# A Nanobody Interface on a Bacterial SCP Orthologue Domain

The surface covered by the binder comprised one face of a helix, a neighbouring group of strands and the loops beside them. It belonged to a bacterial SCP orthologue domain-containing protein, and it mixed small hydrophobic side chains with charged ones. The binder was a nanobody of 126 residues. All structures and changes in binding described here were predicted by computation, and none was observed experimentally.

Target sequence: MRDQEVLEEVKSTLALLTAKAPGRAIEVRVPPYAAVQCGDGPTHTRGTPANVIEMNAPTWLALAKGEINWADALINGDIIASGVRADLSEYLPLRIQS

Starting nanobody sequence: QVQLVESGGGLVQAGGSLRLSCAASGRTSSLFAMGWFRQAQGKEREFVATIILDGGNTYYTNSVKGRFTISRDDATNTVYLQMNSLKPEDTAIYYCAAKKEPKAVIELGEGAYDYWGQGTQVTVSS

Structure prediction before any mutation:
Amino acid sequence: MRDQEVLEEVKSTLALLTAKAPGRAIEVRVPPYAAVQCGDGPTHTRGTPANVIEMNAPTWLALAKGEINWADALINGDIIASGVRADLSEYLPLRIQS
Amino acid sequence: QVQLVESGGGLVQAGGSLRLSCAASGRTSSLFAMGWFRQAQGKEREFVATIILDGGNTYYTNSVKGRFTISRDDATNTVYLQMNSLKPEDTAIYYCAAKKEPKAVIELGEGAYDYWGQGTQVTVSS
Repeated sequence: MRDQEVLEEVKSTLALLTAKAPGRAIEVRVPPYAAVQCGDGPTHTRGTPANVIEMNAPTWLALAKGEINWADALINGDIIASGVRADLSEYLPLRIQS
Repeated sequence: QVQLVESGGGLVQAGGSLRLSCAASGRTSSLFAMGWFRQAQGKEREFVATIILDGGNTYYTNSVKGRFTISRDDATNTVYLQMNSLKPEDTAIYYCAAKKEPKAVIELGEGAYDYWGQGTQVTVSS
């Protein structure tokens, strides 16, 4: 898999997430590629974010395309989610057609 | 217009600790983020850690989580990388980098960084 193609897909899908869910309540991380803040709610401006979601690029892209759903990815241990608001299910998928 | 100078590298036994420092000088008020990258012999340079200078958000590559901590002196634009529980696999040249472009999508890879230091060698013996 080409790293540049993956980077561009991660960046574009994370940008779709920020457009669909504006705000700074949740931090979403897809290391080593990129991160965003999204979601309506209390803003965390210093220290450890209250709501953090982290996953690798294959998992993120599969969620964004609707190839897997949020609940199954959580159960399988593919997502690290911390905080009571660390849930993207209402915003997914971001793209239907791959 | 920004210069980055790393220090604190050296030789350490596995399980040991080192603290890297990166002093930024020049037009540092325009900087958005600073971070650390590393390049092991024969490998591509890889992301290690980033700190957003306003707000202090931090990001790490998976292989260093729980062992490395990036931090900043609130009074200066000096960034640190505390490296604990070091492994031979951590042996690399470590580079400080900085970027000035704020974006909603925070790109972590080296292509997003505008300024680079000269690098400091970290060698972890088994």

Residues were numbered sequentially along each chain, without an antibody numbering scheme. In the starting model, the binder's CDR3 loop lay against the target's helix at L7, K11, L14 and A15, and along its P32 to V36 segment. CDR2 met target residues E27, R29 and A35, while framework residues reached P32, R46 and E54. Each design was made from the best one so far, termed the reference, and compared with it.

## CDR3 along the helix and strand

The first design combined V105S and E107G, and its predicted affinity was far lower than that of the starting nanobody. V105 had packed against the target's K11, L14, A15 and V36, while E107 had touched L7 and formed a salt bridge with K11. The variant could not be placed reliably on the target. Losing both a hydrophobic contact and a charge pair was a plausible cause, although their shares could not be separated.

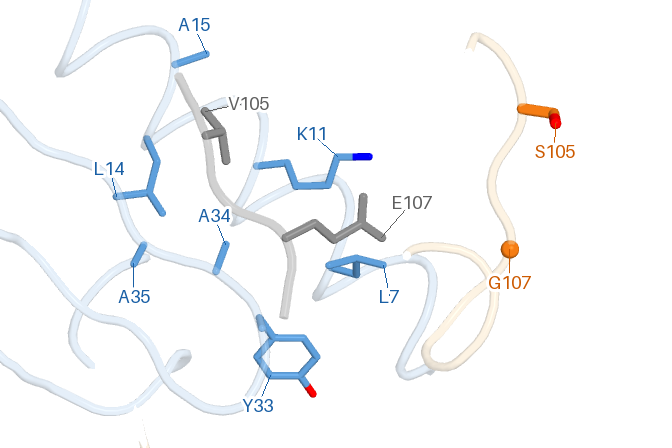
V105S and E107G overlaid on the earlier pose near target residues L7, K11, L14 and A15, with old side chains gray, new ones orange and the target's residues blue. Each close-up shows one of several predicted models, with close polar atoms joined by dashes; the text goes by what most predictions agree on, which may be fewer bonds.

G55D together with L108F was predicted to improve binding. In CDR2, G55 had only grazed the target's R46 and G47, whereas D55 formed a salt bridge with R24. In CDR3, F108 kept the leucine's packing on P32, Y33 and A34 and its backbone hydrogen bond to Y33, and the larger ring also reached A35. Either gain could have contributed, and this design became the reference.

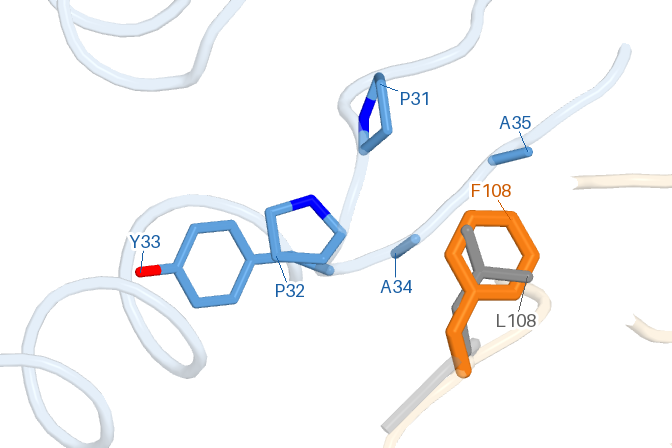
L108F beside target residues P32, Y33, A34 and A35.

When N57S and F108Y were introduced, predicted affinity fell sharply. N57 had hydrogen-bonded to the target's E27 and H44, and F108 had covered P32 to A35, but no dependable pose emerged for the variant. Serine may have been too short to reach the same partners, or the tyrosine hydroxyl may have suited a largely nonpolar patch poorly. Neither replacement was kept.

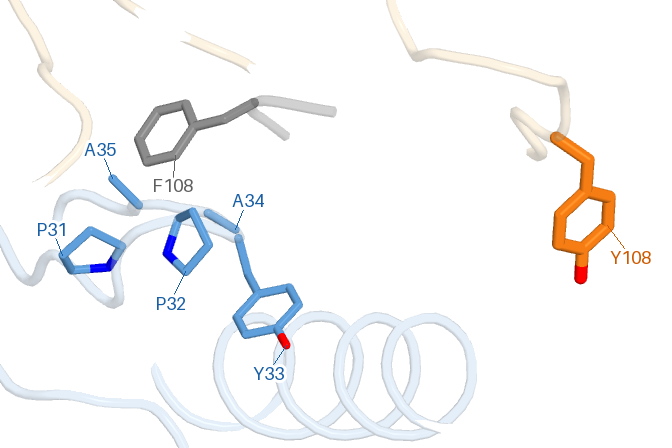
F108Y superimposed on the earlier pose, with target residues P31 to A35.

## CDR2 against the strands

The pairing of Y59F with P102S was predicted to be highly advantageous. Y59 had hydrogen-bonded to the target's E27 and packed on E27 and A35. F59 gave up that bond but extended the packing to R29, and the framework residue F47 gained contact with P32. Position 102 had no persistent target contact as either proline or serine, so any effect there was presumably indirect, perhaps through the shape of CDR3. Both replacements entered the reference, with their separate contributions unresolved.

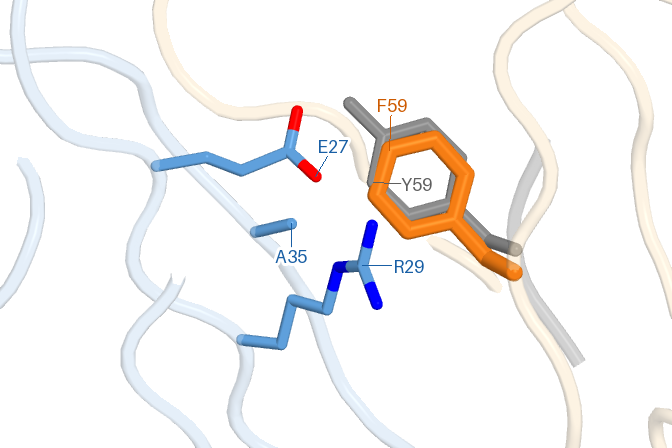
Y59F next to target residues E27, R29 and A35.

A design carrying D55N and the reversion F59Y had lower predicted affinity and was set aside. In the current reference, D55 made a backbone hydrogen bond with the target's G47, which N55 preserved. Y59 retained the packing on E27, R29 and A35 and restored the hydrogen bond to E27. The contacts therefore did not explain the decline. The lost charge at 55 or the cost of removing water from the hydroxyl at 59 may have outweighed the added bond.

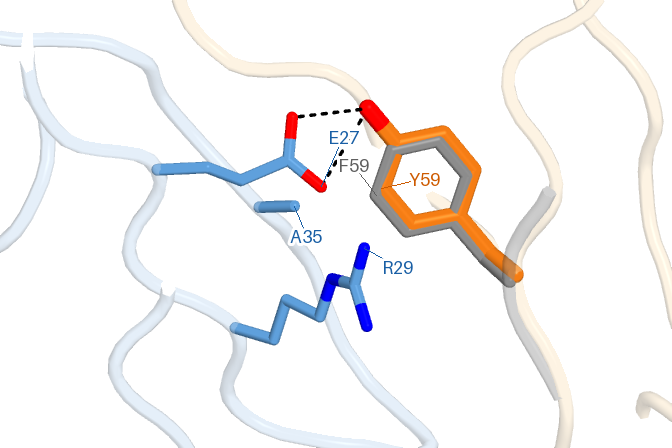
F59Y with target residues E27, R29 and A35.

## The CDR3 segment from 104 to 108

With E107D alone, predicted affinity rose. Both acids packed against the target's K11 and formed a salt bridge with it, so the contacts gave no direct account of the gain. Aspartate is shorter and has fewer rotatable bonds, and it may have held the same charge pair at a smaller cost in flexibility. This design became the reference.

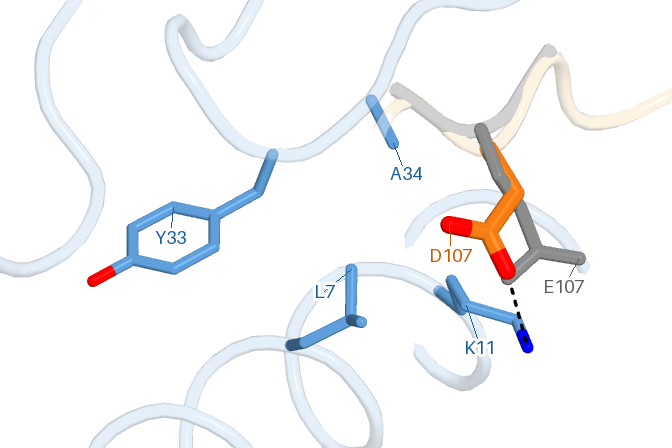
E107D among target residues L7, K11, Y33 and A34.

The reversion F108L was predicted to be tolerated, leaving binding about the same. Leucine kept the backbone hydrogen bond to the target's Y33 and the packing on P32 to A34, but no longer reached A35. Elsewhere, the binder's N57 lost its hydrogen bond and packing with T48. The additional reach of the ring thus appeared dispensable in this background, although the reference retained F108.

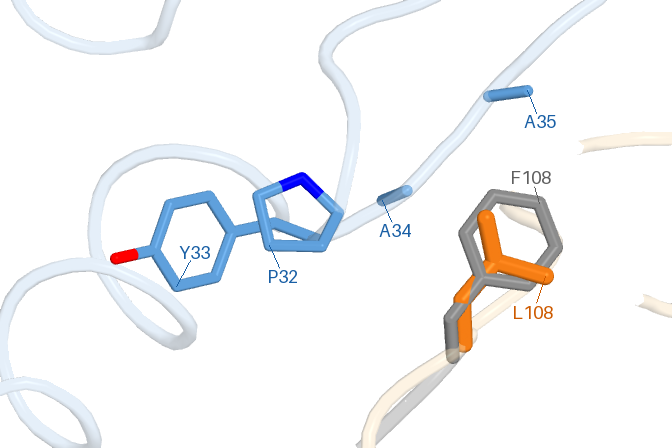
F108L alongside target residues P32 to A35.

Combining A104P with D107I was predicted to impair binding severely. A104 had made only glancing contact with the target's T18, A35 and V36, while D107 had paired with K11. The variant had no well-defined position on the target. Isoleucine could not replace the charge, and proline may also have distorted the loop, so the reference stood.

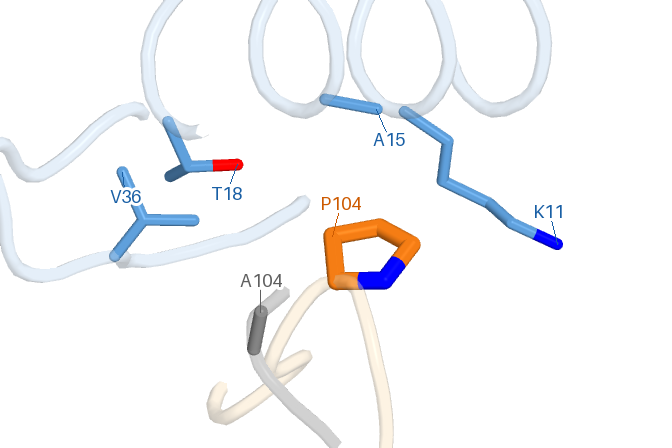
A104P near target residues K11, A15, T18 and V36.

Predicted affinity was also much lower for D55Y with I106W, which was not adopted. Both original residues had bound through their backbones, D55 to the target's G47 and I106 to A35. Such bonds do not require a particular side chain, but they do require close approach of the two chains. Either bulky ring might have prevented this, though the modelled pose was too uncertain to show it.

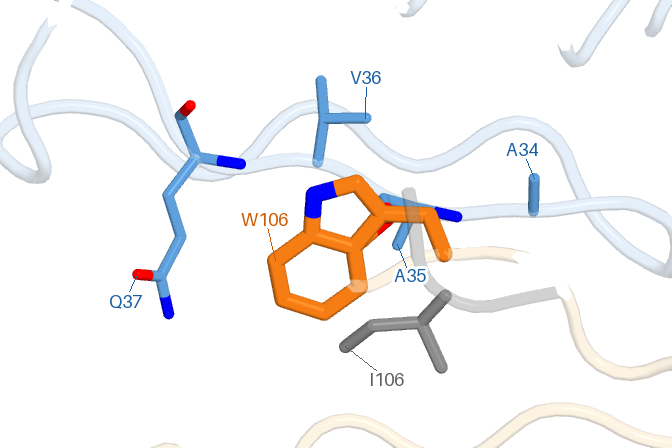
I106W beside target residues A34, A35, V36 and Q37.

V105W and D107Y together were predicted to be strongly damaging, and the reference was unchanged. V105 had sat among the target's K11, L14, A15 and V36, where helix and strand adjoined, and D107 had supplied the negative charge for K11. No reliable complex was obtained. Tryptophan was possibly too large for the valine's site, but the simultaneous loss of the acid could have been sufficient.

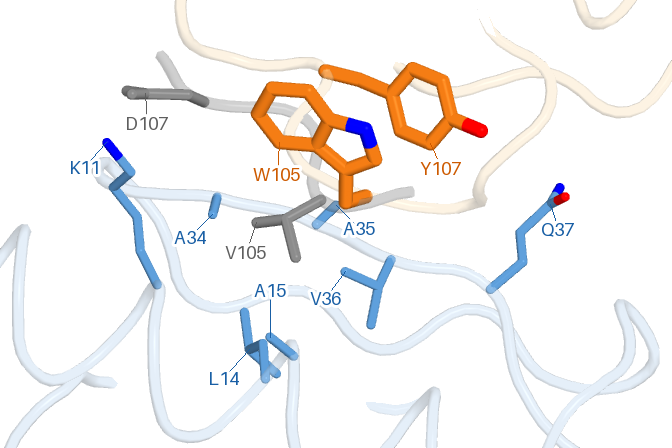
V105W and D107Y with target residues K11, L14, A15 and A34 to Q37.

## Polar contacts and neighbouring packing in CDR2 and CDR3

The single replacement N57Y caused a large fall in predicted affinity. N57 had hydrogen-bonded to the target's E27 and T48 and packed on G47 and T48. In the variant the binder shifted, and Y57 instead packed on R29 and E54 and hydrogen-bonded to E54. The binder's F59 left E27, R29 and A35 for P31, while D55 gained a salt bridge with R29 but came close to the like-charged E27. The ring apparently could not fit the asparagine's site, and its new contacts did not compensate for the displacement. N57 was retained.

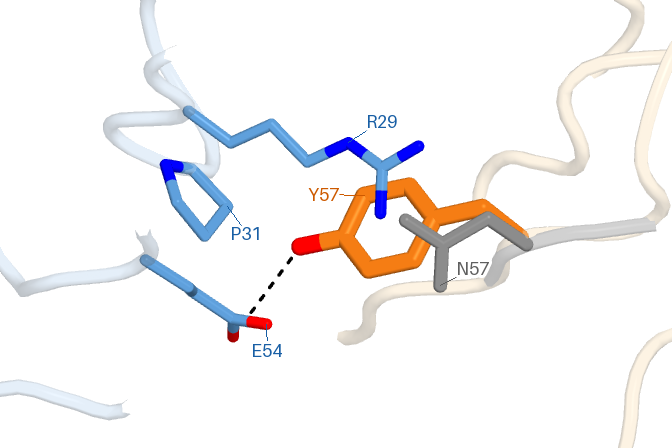
N57Y near target residues R29, P31 and E54, with the old binder laid onto the new pose.

A104F was predicted to impair binding and was not carried forward. Despite its size, phenylalanine only brushed the target's T18, A35 and V36, as alanine had done. The binder's N57 also lost its contacts with T48, but the same loss had been tolerated with F108L, so it did not explain the result by itself. The added bulk seemed to find no useful surface to pack against.

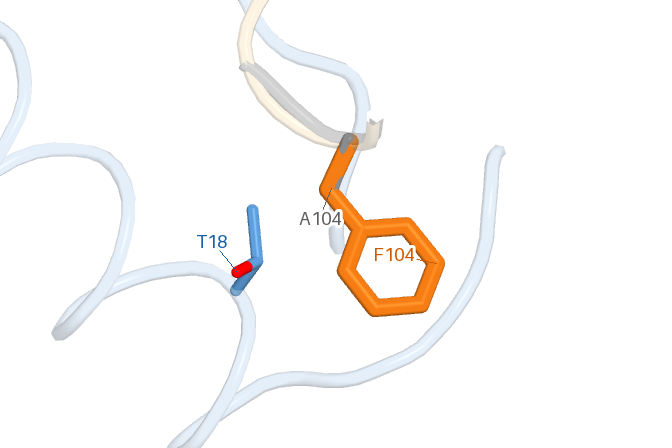
A104F next to target residue T18.

For N57L with D107W, predicted affinity dropped far below that of the reference. Leucine, although similar to asparagine in size, could not make its side-chain hydrogen bonds to the target's E27 and T48, and tryptophan could not form the salt bridge with K11. The variant lacked a credible pose, and the loss could not be assigned to either site.

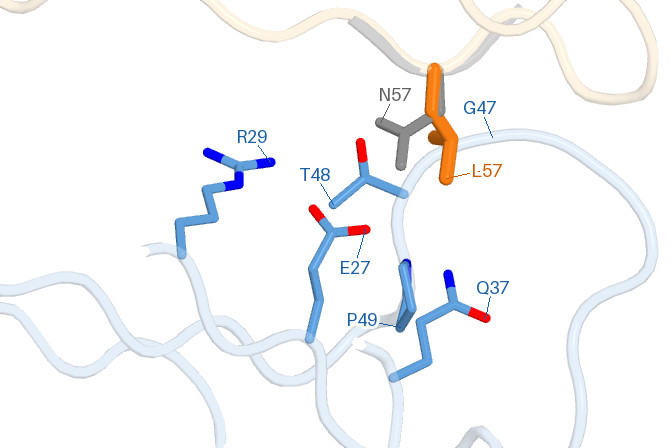
N57L overlaid on the earlier pose, near target residues E27, R29, G47 and T48.

D107L on its own was predicted to be severely damaging. The aspartate had both packed on the target's K11 and paired with its charge, and with leucine the binder could no longer be positioned with confidence. Since nothing else changed, this design showed the sensitivity of position 107 directly. It suggested that a hydrophobic side chain could not substitute for the salt bridge.

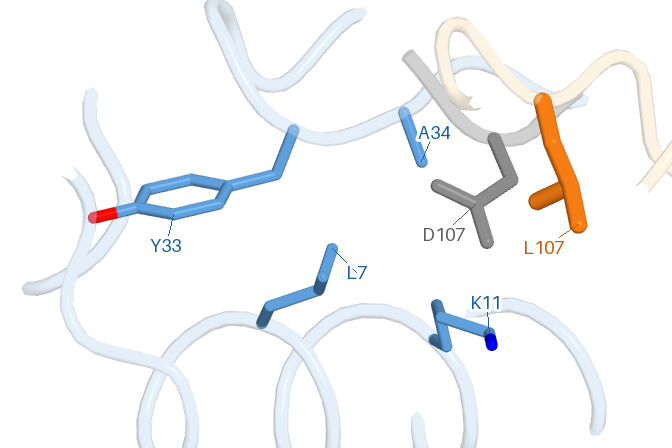
D107L among target residues L7, K11, Y33 and A34.

A design with D55I and I106N likewise had much lower predicted affinity. The backbone hydrogen bonds from these positions to the target's G47 and A35 could not be assessed, because the pose was uncertain. A branched, uncharged side chain at 55 may have constrained the CDR2 turn, or a polar one at 106 may have unsettled CDR3. Both replacements were discarded.

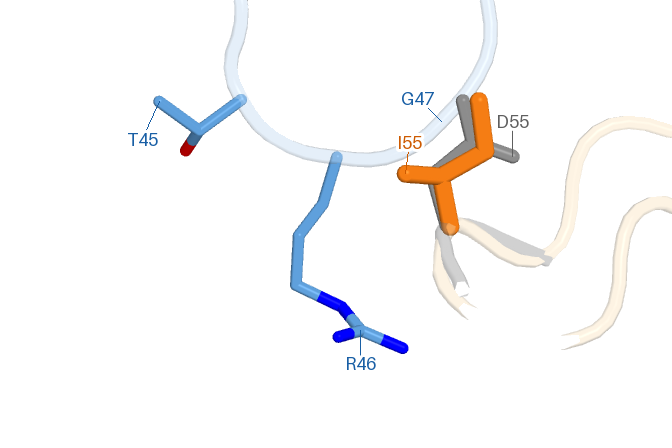
D55I superimposed on the earlier pose beside target residues T45, R46 and G47.

Predicted affinity fell steeply with D107F alone. The salt bridge to the target's K11 was no longer possible, and no convincing pose was found. An aromatic ring can interact favorably with lysine, but here it served no better than leucine. Together with the results for glutamate and aspartate, this pointed to a need for negative charge, and D107 stayed.

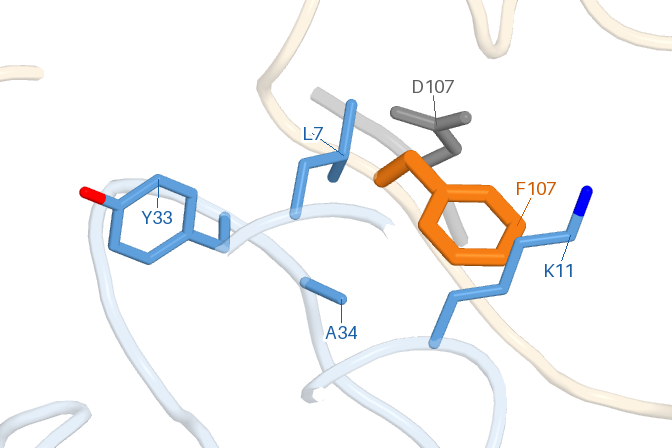
D107F with target residues L7, K11, Y33 and A34.

The combination of F59E and V105Q was predicted to impair binding greatly and was not kept. F59 had packed on the target's E27, R29 and A35, and V105 on the helix and V36. Both hydrophobic side chains became polar, and the variant had no dependable placement. Glutamate at 59 might have paired with R29, but it also risked repulsion from E27, while glutamine probably suited the nonpolar site at 105 poorly.

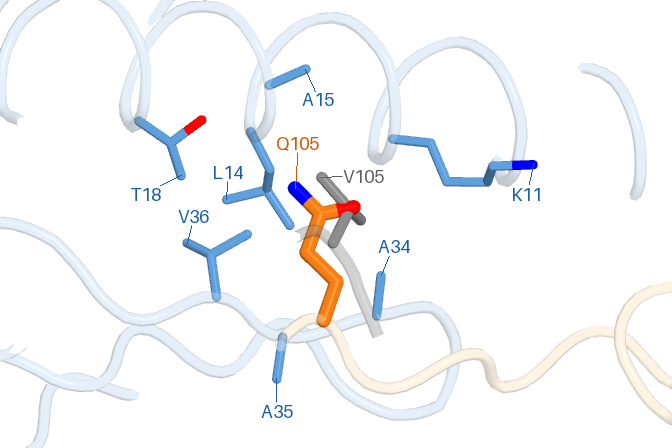
V105Q laid onto the earlier pose, near target residues K11, L14, A15 and V36.

F59Y with F108V gave a far lower predicted affinity than the reference. The phenylalanines had covered the target's E27, R29 and A35 and its P32 to A35 segment, respectively, and their replacement left the pose unresolved. Tyrosine at 59 had been compatible with a defined pose in earlier designs, which cast suspicion on valine being too short to cover P32 to A34. That inference was not tested separately.

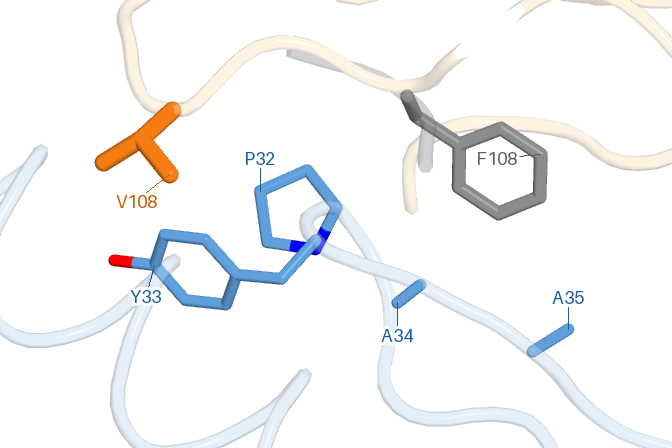
F108V overlaid on the earlier pose with target residues P32 to A35.

## The preferences of the target surface

The best design overall was the reference established by E107D, which carried G55D, Y59F, P102S, E107D and L108F. Its predicted affinity was far higher than that of the starting nanobody, and its interface was modelled with confidence.

Final nanobody sequence: QVQLVESGGGLVQAGGSLRLSCAASGRTSSLFAMGWFRQAQGKEREFVATIILDDGNTFYTNSVKGRFTISRDDATNTVYLQMNSLKPEDTAIYYCAAKKESKAVIDFGEGAYDYWGQGTQVTVSS

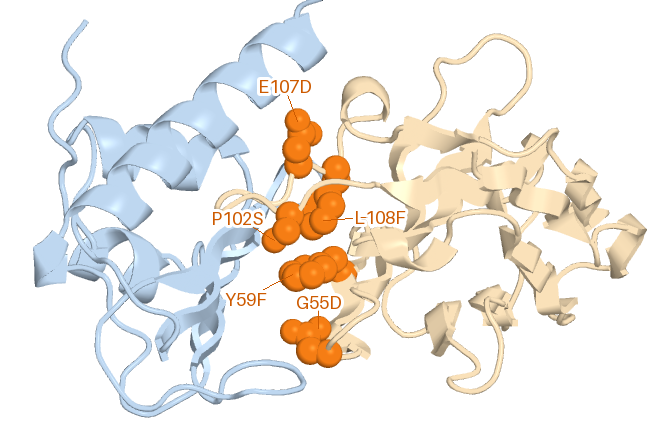
The final complex, with the target pale blue, the binder pale orange and the side chains that differ from the start shown as orange spheres.

In CDR3, the predictions favored an acid at 107 facing the target's K11, with aspartate ahead of glutamate. Phenylalanine or leucine suited position 108 over P32 to A34, and alanine was preferred to phenylalanine at 104. The compact, hydrophobic V105 lay between helix and strand, and the backbones of I106 and F108 bonded to the target's A35 and Y33. V105 and I106 were replaced only in paired designs, so the case for keeping them was less direct.

In CDR2, the predictions favored the small, polar N57 between the target's E27 and T48. They also supported F59 against E27, R29 and A35, and D55 beside G47, although neither was tested alone. The framework completed the interface, with F47 on the target's P32, N62 on P31 and K65 paired with E54. The changes most clearly disfavored were hydrophobic side chains at 107 and a bulky ring at 57. Paired designs further cautioned against large or polar side chains at 105 and 106, and against valine or tyrosine at 108.